# Nanobody substitutions against a Streptosporangiaceae single-strand DNA-binding protein

The starting design is a nanobody (VHH): QVQLVETGGGLVQAGGSLRLSCVASGGTFSIVAMGWFRQAPGKERDFVAGIVWRNGKAYYQDSVKGRFTISRDNAKNTVYLQMNSLKPEDTAVYYCKAAARISPDSPELYYVWGRGTLVTVSS

Its target is a single-strand DNA-binding protein from Streptosporangiaceae: MDRNEVVLVGRLSAVPEQRSMPSGDTLTTWKVIVKRRPGPGRSRRPCDIVPCVTFDPEVADALAAIEARTMIEMTGSLRSRIFGPNGAKVWRYEVEAKTVAPVEPSLSEPSPEPTEPAEPSAPRSVSDLAGVA

A model of the two together, with the target as the first chain:
């Protein structure tokens, strides 16, 4: 029996972006920042930035009700996609989410690195592909 | 253009209650979610509670679970935050936030913040 399960606990990087597909479905995309454990070896990055997607309106609505910097737990499946023109195709991996919910920050280190509480006033665009209003 | 107006802040003694309201108005828009955030002096703005507009599902920061309740009135484009058993640590400026679309056909969400309402909890 095949198995493809991913669980991530980390922070929402930015507000999710949404895009209409030709099928009539809405694609929602976001990124989750997951800190790497400190270790005895060298670390090239302090965290992983994991690209995530969903077509599920329930998941998209939950993300809209949460917010950037919020600690979340999500479950899903690892998906591969092929992009690019013929002769120059590239593989990309992302997590397709099934569930998303906020989690207790007290289960891990103290408050995450603070970033952007004042986001709304800087970008006043009605059509912001970076996921801000 | 959507505007958010918060009301209901003020001074209250520890153990007391307050109810915040936030009304979304202006222009044509479709609300997807609304929520509350707070910023204490010298601290970052933190998530408090959020509510999905379509089905009313609510999410809470753990520190307020059981004490705070978020609710909505679809007809009035209003979100509420009932705050019970208030503690001095709840002292902050409380901001309303909305995630909205310009029209149901628009794929893009945009976010609007209110100007905030001060809640002070004294001992």
């Amino acid at each position: 029996m095949d198995r493809n399960e991913v669980v991530l606990v980390g922070r929402l990087s930015a507000v999710p972006e949404q895009r209409s597909m030709p099928s009539g479905d809405t694609l929602t995309t976001w990124k989750v920042i997951v800190k790497r454990r400190p270790g005895p070896g060298r670390s090239r990055r302090p965290c992983d930035i994991v690209p995530c997607v969903t077509f599920d309106p329930e998941v998209a609505d939950a993300l809209a009700a949460i917010e950037a910097r919020t600690m979340i737990e999500m479950t899903g499946s690892l998906r591969s996609r092929i992009f690019g023109p013929n002769g120059a195709k590239v593989w990309r991996y992302e997590v397709e989410a099934k569930t998303v919910a906020p989690v207790e920050p007290s289960l891990s280190e103290p408050s995450p690195e603070p970033t952007e509480p004042a986001e709304p006033s800087a970008p006043r665009s009605v059509s912001d592909l970076a996921g801000v209003a | 253009q959507v505007q958010l107006v918060e009301t209901g802040g003020g001074l209250v003694q520890a153990g007391g209650s307050l109810r915040l309201s936030c009304v979304a108005s202006g222009g044509t828009f479709s609300i997807v979610a609304m929520g509350w955030f707070r910023q204490a002096p010298g601290k970052e703005r933190d998530f408090v509670a959020g509510i999905v507009w379509r089905n009313g599902k609510a999410y809470y920061q753990d520190s307020v679970k059981g004490r705070f309740t978020i609710s909505r009135d679809n007809a009035k484009n209003t979100v509420y935050l009932q705050m019970n058993s208030l503690k001095p640590e709840d002292t902050a400026v409380y901001y309303c936030k909305a995630a909205a679309r310009i029209s149901p056909d628009s794929p893009e969400l945009y976010y609007v913040w209110g100007r905030g309402t001060l809640v002070t909890v004294s001992s």

All structures here are computed, so every effect on binding is a prediction rather than a measurement. Numbering runs sequentially along each chain, without an antibody scheme.

The nanobody sits over a target helix and the loop after it. In CDR2, Arg54 forms salt bridges with target Glu58 and Asp61, while Tyr59 lies against target Ala62 and Pro102. Ala33 in CDR1 covers target Ala64 and Ala65. In CDR3, Lys97 pairs with target Glu67, Arg101 hydrogen-bonds to target Gln18, and Tyr111 rests on target Val15.

## Trial 1: K97N, L109T, Y111Q

Problem: What do three neutral, polar replacements do in CDR3?

Solution: Together, K97N, L109T and Y111Q rank far worse than the start. They remove Lys97's salt bridge to target Glu67, Tyr111's ring against Val15, and Leu109's light touch on Gln18 and Ala64. The variant cannot be placed reliably, so its contacts are unknown, and no single substitution can be blamed.

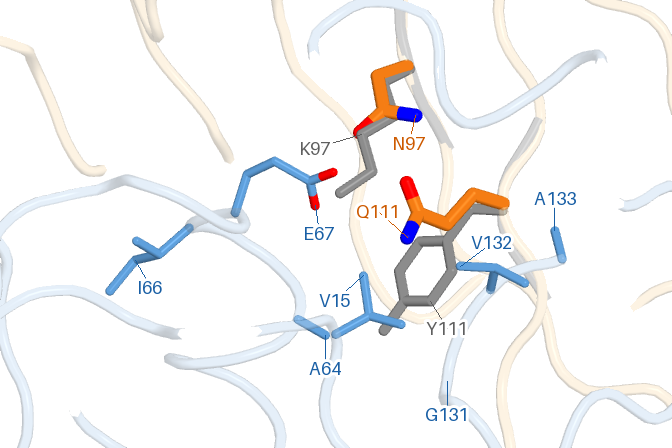
Y111Q and K97N overlaid on the earlier pose near target Val15 and Glu67, with old side chains gray, new ones orange and target residues blue. Only one of the repeated predictions is pictured each time, with dashes for its possible hydrogen bonds; only those that persist from model to model count as bonds in the text.

## Trial 2: E108S

Problem: Does trading a CDR3 glutamate for a small, uncharged serine matter?

Solution: E108S ranks about the same, and the start remains the running best. Neither side chain keeps a steady contact with the target.

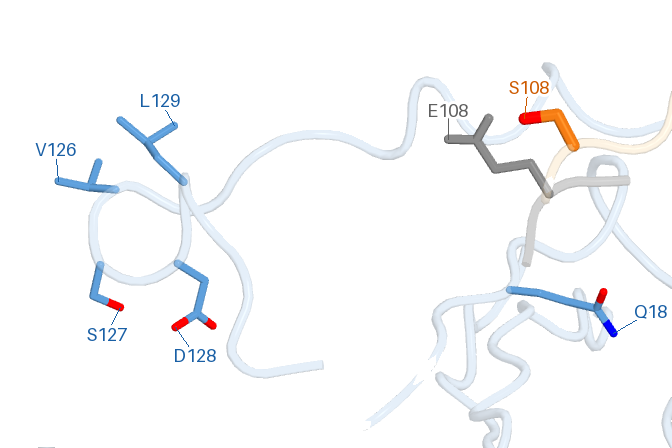
E108S with target Gln18 and Val126 to Leu129.

## Trial 3: L109H

Problem: How does histidine compare with leucine at CDR3 position 109?

Solution: L109H is expected to reduce affinity and is dropped. Leucine grazes target Gln18 and Ala64, histidine only Ala64. The pose shifts, and binder Arg101 loses its hydrogen bond to Gln18. A flat, polar ring may fit this space less well than leucine.

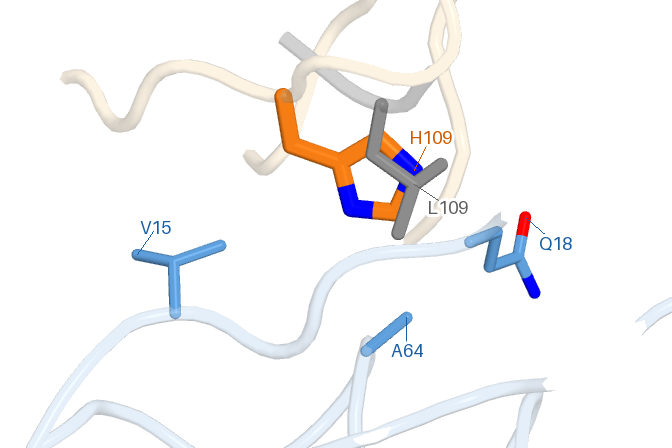
L109H with target Val15, Gln18 and Ala64.

## Trial 4: E108Q

Problem: What happens when binder Glu108 becomes an amide of the same length?

Solution: E108Q ranks better and becomes the running best. Where glutamate has no steady partner, glutamine brushes target Gln18. Binder Lys97 gains a hydrogen bond to the backbone of target Ala64, and binder Pro107 settles against target Thr26. Since serine also removes the charge without benefit, glutamine's reach and amide group probably matter.

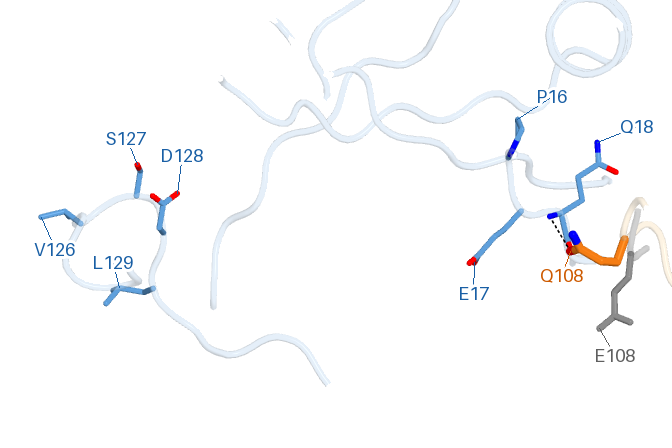
E108Q with target Pro16, Glu17 and Gln18.

## Trial 5: I51F, R101K, Q108N

Problem: How does an aromatic ring in CDR2 combine with two shorter CDR3 side chains?

Solution: The combination of I51F, R101K and Q108N ranks worse and is not kept. Binder positions 51 and 101 still only graze target Ala65 and Gln18, respectively. Asn108 loses touch with Gln18 and binder Pro107 leaves Thr26, although binder Ala99 gains contact with Ala64. The shorter amide may be responsible, but it is not tested alone.

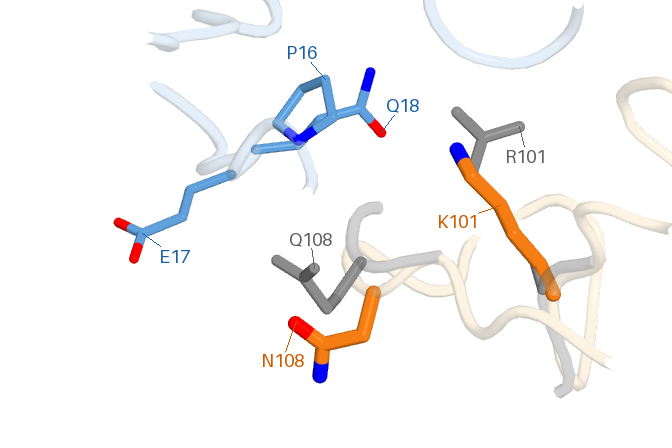
R101K and Q108N with target Pro16, Glu17 and Gln18.

## Trial 6: A33L, K97W, Q108F

Problem: What follows from adding hydrophobic bulk to CDR1 and CDR3?

Solution: A33L, K97W and Q108F are expected to reduce affinity greatly, so the running best stands. Beforehand, Ala33 sits against target Ala64 and Ala65, Lys97 engages Ala64 and Glu67, and Gln108 brushes Gln18. Crowding is plausible, but the variant has no dependable pose to confirm it.

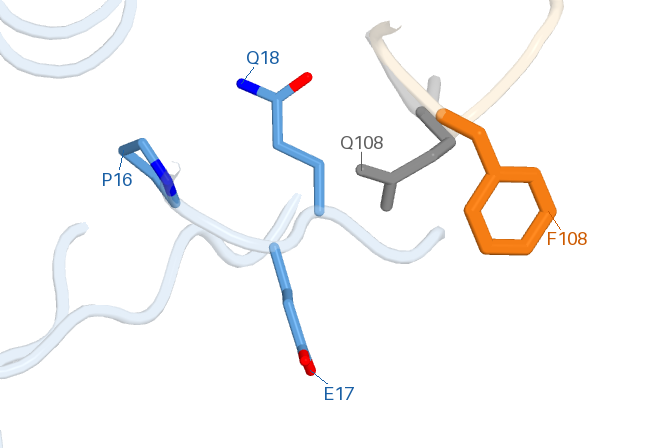
Q108F overlaid on the earlier pose near target Pro16, Glu17 and Gln18.

## Trial 7: A58T, K97L, Y111R

Problem: What if a positive charge moves from CDR3 position 97 to 111 while CDR2 gains a threonine?

Solution: With A58T, K97L and Y111R the design ranks better, and all three carry forward. Tyr111 lies against target Val15 and Glu67; arginine keeps the Val15 contact and hydrogen-bonds to the backbone of Leu63 and Ile66. Carbonyls exposed at a helix end are natural partners for its guanidinium group.

Leu97 gives up lysine's bond to target Ala64 and only skims Ala65 to Glu67, while position 58 stays out of contact. Binder Phe37, Ser63 and Ala99 gain contacts with target Ile66, Glu104 and Ala64, respectively. This trial alone cannot divide the credit.

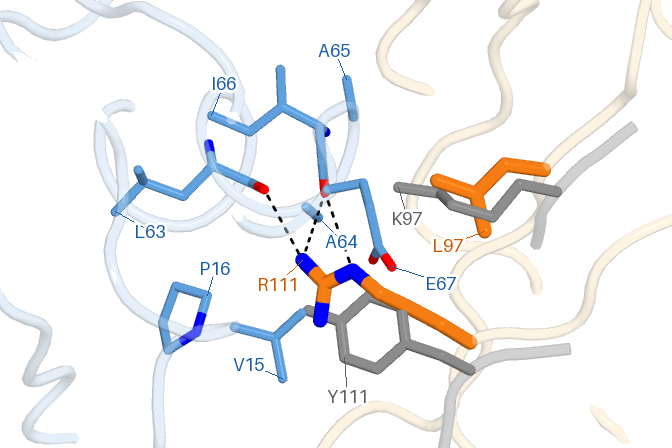
Y111R and K97L with target Val15, Pro16 and Leu63 to Glu67.

## Trial 8: W53K, R101P, R111Y

Problem: How does the design respond to lysine in CDR2, proline in CDR3 and the return of Tyr111?

Solution: W53K, R101P and R111Y rank far worse and are discarded. Trp53 and Arg101 have no steady target contact in the running best, whereas Arg111 holds target Val15, Leu63 and Ile66. No reliable pose emerges. Losing Arg111's bonds could explain this, though proline may also distort CDR3.

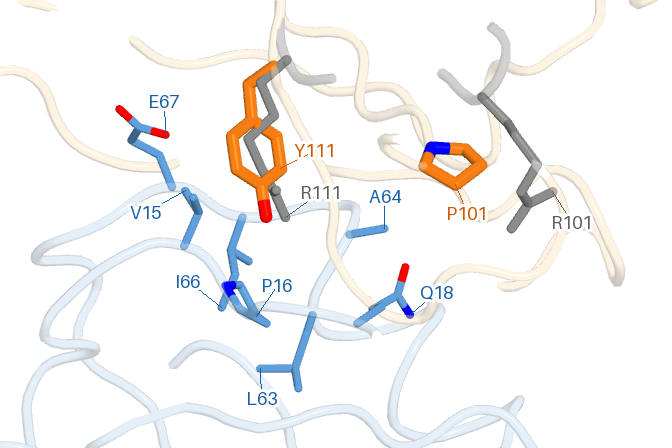
R111Y and R101P overlaid on the earlier pose near target Val15, Gln18, Leu63 and Ile66.

## Trial 9: S30G

Problem: What is the effect of removing a serine side chain from CDR1?

Solution: S30G leaves predicted affinity about unchanged and is not adopted. Neither residue has a lasting target contact. Elsewhere, binder Leu109 gains contact with target Gln18, while binder Gln108 loses a hydrogen bond to the backbone of target Pro16.

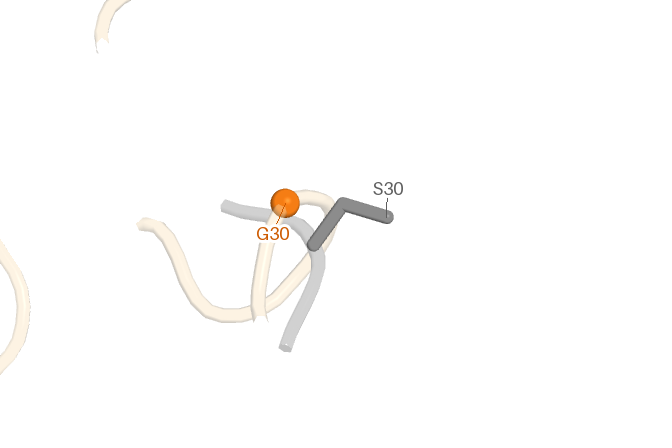
S30G, with no target residue close enough to draw.

## Trial 10: L109I

Problem: Does the interface distinguish binder Leu109 from its isomer?

Solution: L109I ranks far worse, so leucine stays. The side chain's contact moves from target Ala64 to Gln18. Binder Phe47, Pro107 and Gln108 lose contacts with target Ile66, Thr26 and Pro16, respectively, although binder Val32 and Arg111 gain ones with Asp61 and Ala64. Isoleucine branches closer to the backbone, which may disturb how CDR3 lies between the helix and strands.

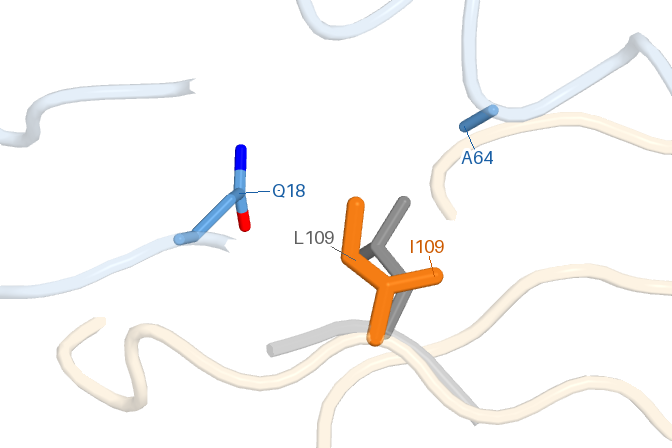
L109I with target Gln18 and Ala64, the old binder overlaid on the new pose.

## Trial 11: P107H

Problem: What does histidine do in place of proline in CDR3?

Solution: P107H is expected to reduce affinity sharply and is rejected. Proline nestles against target strand residues Gln18, Arg19 and Thr26; histidine instead hydrogen-bonds to Ser20. The pose shifts, breaking bonds from binder Gln108 and Arg111 to the target backbone, and a new salt bridge from binder Glu44 to target Arg69 does not compensate. Proline's rigid ring probably both fits the surface and steadies the loop.

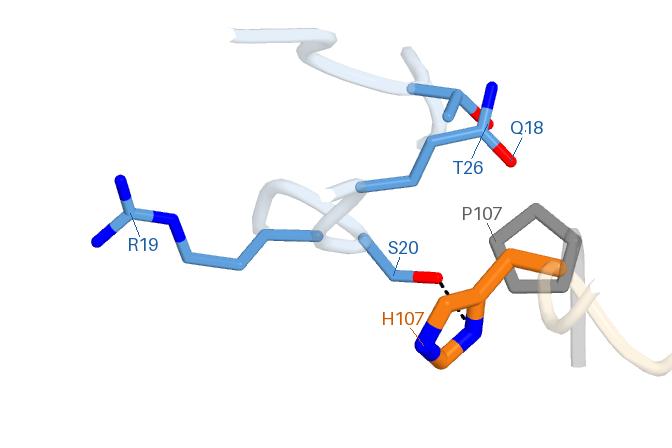
P107H with target Gln18, Arg19, Ser20 and Thr26.

## Trial 12: V32I

Problem: Does one extra carbon at CDR1 position 32 make a difference?

Solution: V32I ranks about level with the running best, which is retained. Both side chains only graze target Asp61 and Ala64. A new contact between binder Gln61 and target Val103 brings no clear advantage.

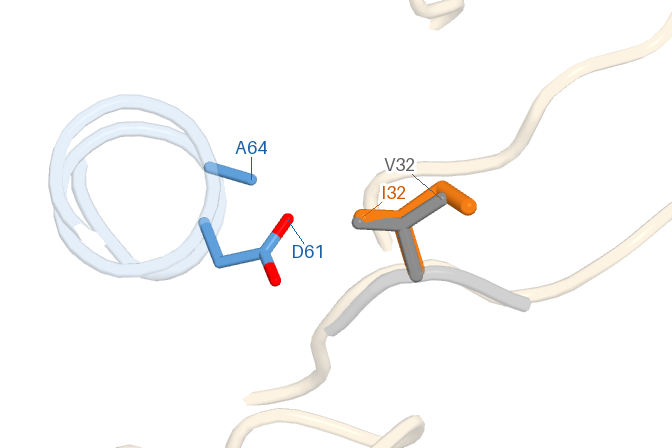
V32I with target Asp61 and Ala64.

## Trial 13: G50S

Problem: What happens when Gly50 in CDR2 acquires a small polar side chain?

Solution: G50S is expected to enhance affinity and joins the running best. Serine, like glycine, scarcely meets target Ala65, so direct contact does not explain the gain. Binder Arg45 forms a salt bridge with target Glu67, and binder Leu97 closes onto Ala65 and Ile66. Meanwhile, binder Ala33, Gln108 and Arg111 lose contacts with target Ala64, Pro16 and Leu63, respectively. Serine may subtly adjust how its neighbors sit.

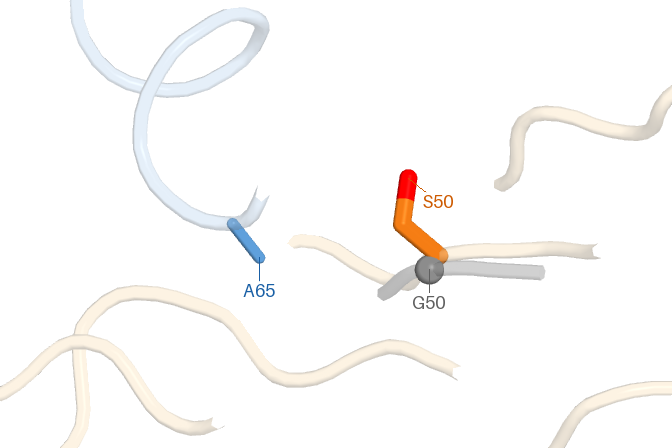
G50S with target Ala65.

## Trial 14: S50I

Problem: How does a larger, hydrophobic residue fare at the same position?

Solution: S50I ranks worse, and serine remains. Isoleucine makes fuller contact with target Ala65, and binder Val32 and Phe47 gain contacts too. However, binder Ala33 comes off Ala65, and binder Phe37 and Leu97 both leave target Ile66. The added bulk seems to displace its neighbors from this loop.

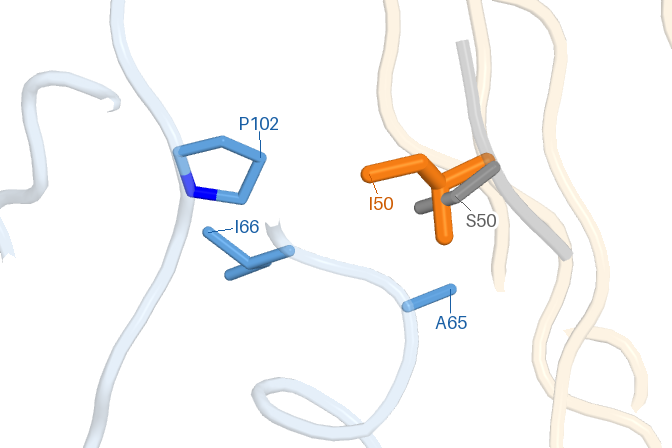
S50I with target Ala65, Ile66 and Pro102.

## Trial 15: D105E

Problem: What does lengthening an acidic CDR3 side chain change?

Solution: No clear change in affinity is expected from D105E, and it is not carried forward. Neither aspartate nor glutamate engages the target steadily.

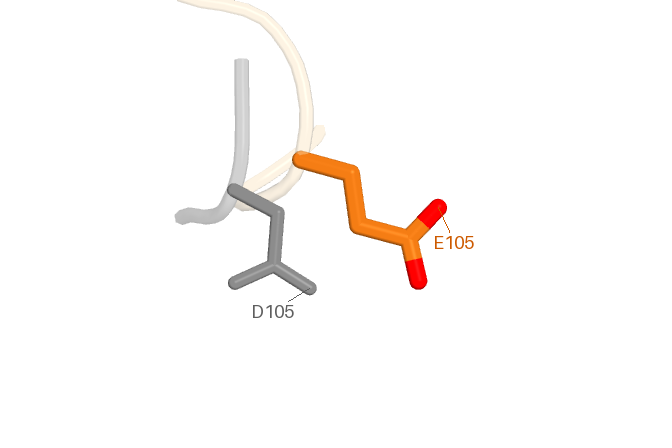
D105E, with no target residue close enough to draw.

## Trial 16: R111Y

Problem: What happens when binder position 111 alone returns to tyrosine?

Solution: R111Y ranks far worse, so arginine stays. In the running best, Arg111 lies on target Val15 and hydrogen-bonds to the backbone of Ala64; with tyrosine, no trustworthy pose is found. Tyrosine also reaches Val15 in the starting design, so arginine's charge and backbone bonding are the likely difference, at least once Lys97 has been replaced.

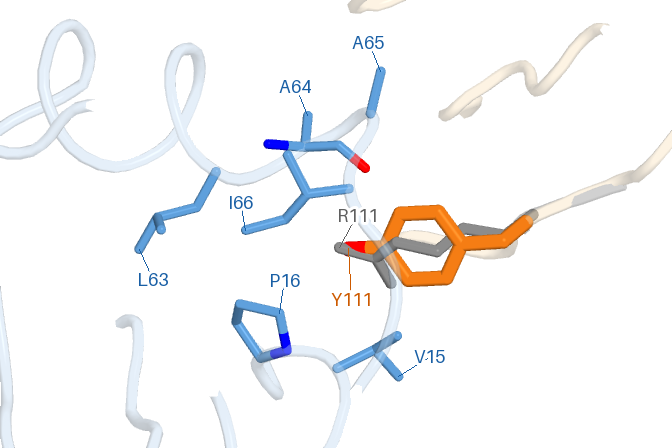
R111Y overlaid on the earlier pose near target Val15, Pro16 and Leu63 to Ile66.

## The overall best: G50S, A58T, K97L, E108Q, Y111R

The design from trial 13 is the overall best, ranking far better than the start with a confidently predicted interface: QVQLVETGGGLVQAGGSLRLSCVASGGTFSIVAMGWFRQAPGKERDFVASIVWRNGKTYYQDSVKGRFTISRDNAKNTVYLQMNSLKPEDTAVYYCLAAARISPDSPQLYRVWGRGTLVTVSS

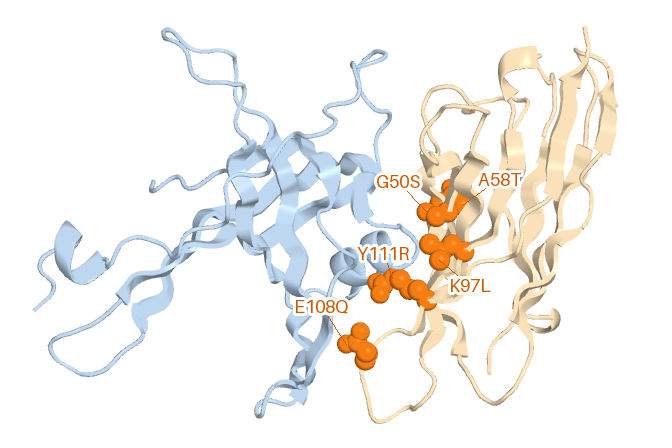
The whole final complex, with the target pale blue, the binder pale orange and side chains that differ from the start as orange spheres.

## What this target wants from a binder

The predictions favor a close fit around the target's helix end and loop, Ala64 to Glu67. Binder Arg111 bonds to the backbone there, while nonpolar Ala33, Phe37, Leu97 and Ala99 cover Ala64 to Ile66. Position 50 does best with serine among the residues tried. The separate benefits of Leu97 and Thr58 are untested.

Along the target strands at Gln18, Arg19 and Thr26, the models favor a precisely shaped CDR3: rigid proline at 107, a long neutral amide at 108, and leucine at 109 spanning Gln18 and Ala64. Binder Arg45 and Arg54 pair with target Glu67 and Asp61, and binder Tyr59 covers Ala62 and Pro102, although no trial varies these three.

Modest substitutions at binder positions 30, 32 and 105 make little predicted difference. The predictions argue against histidine at 107 or 109, isoleucine at 50 or 109, and exchanging Arg111 for tyrosine.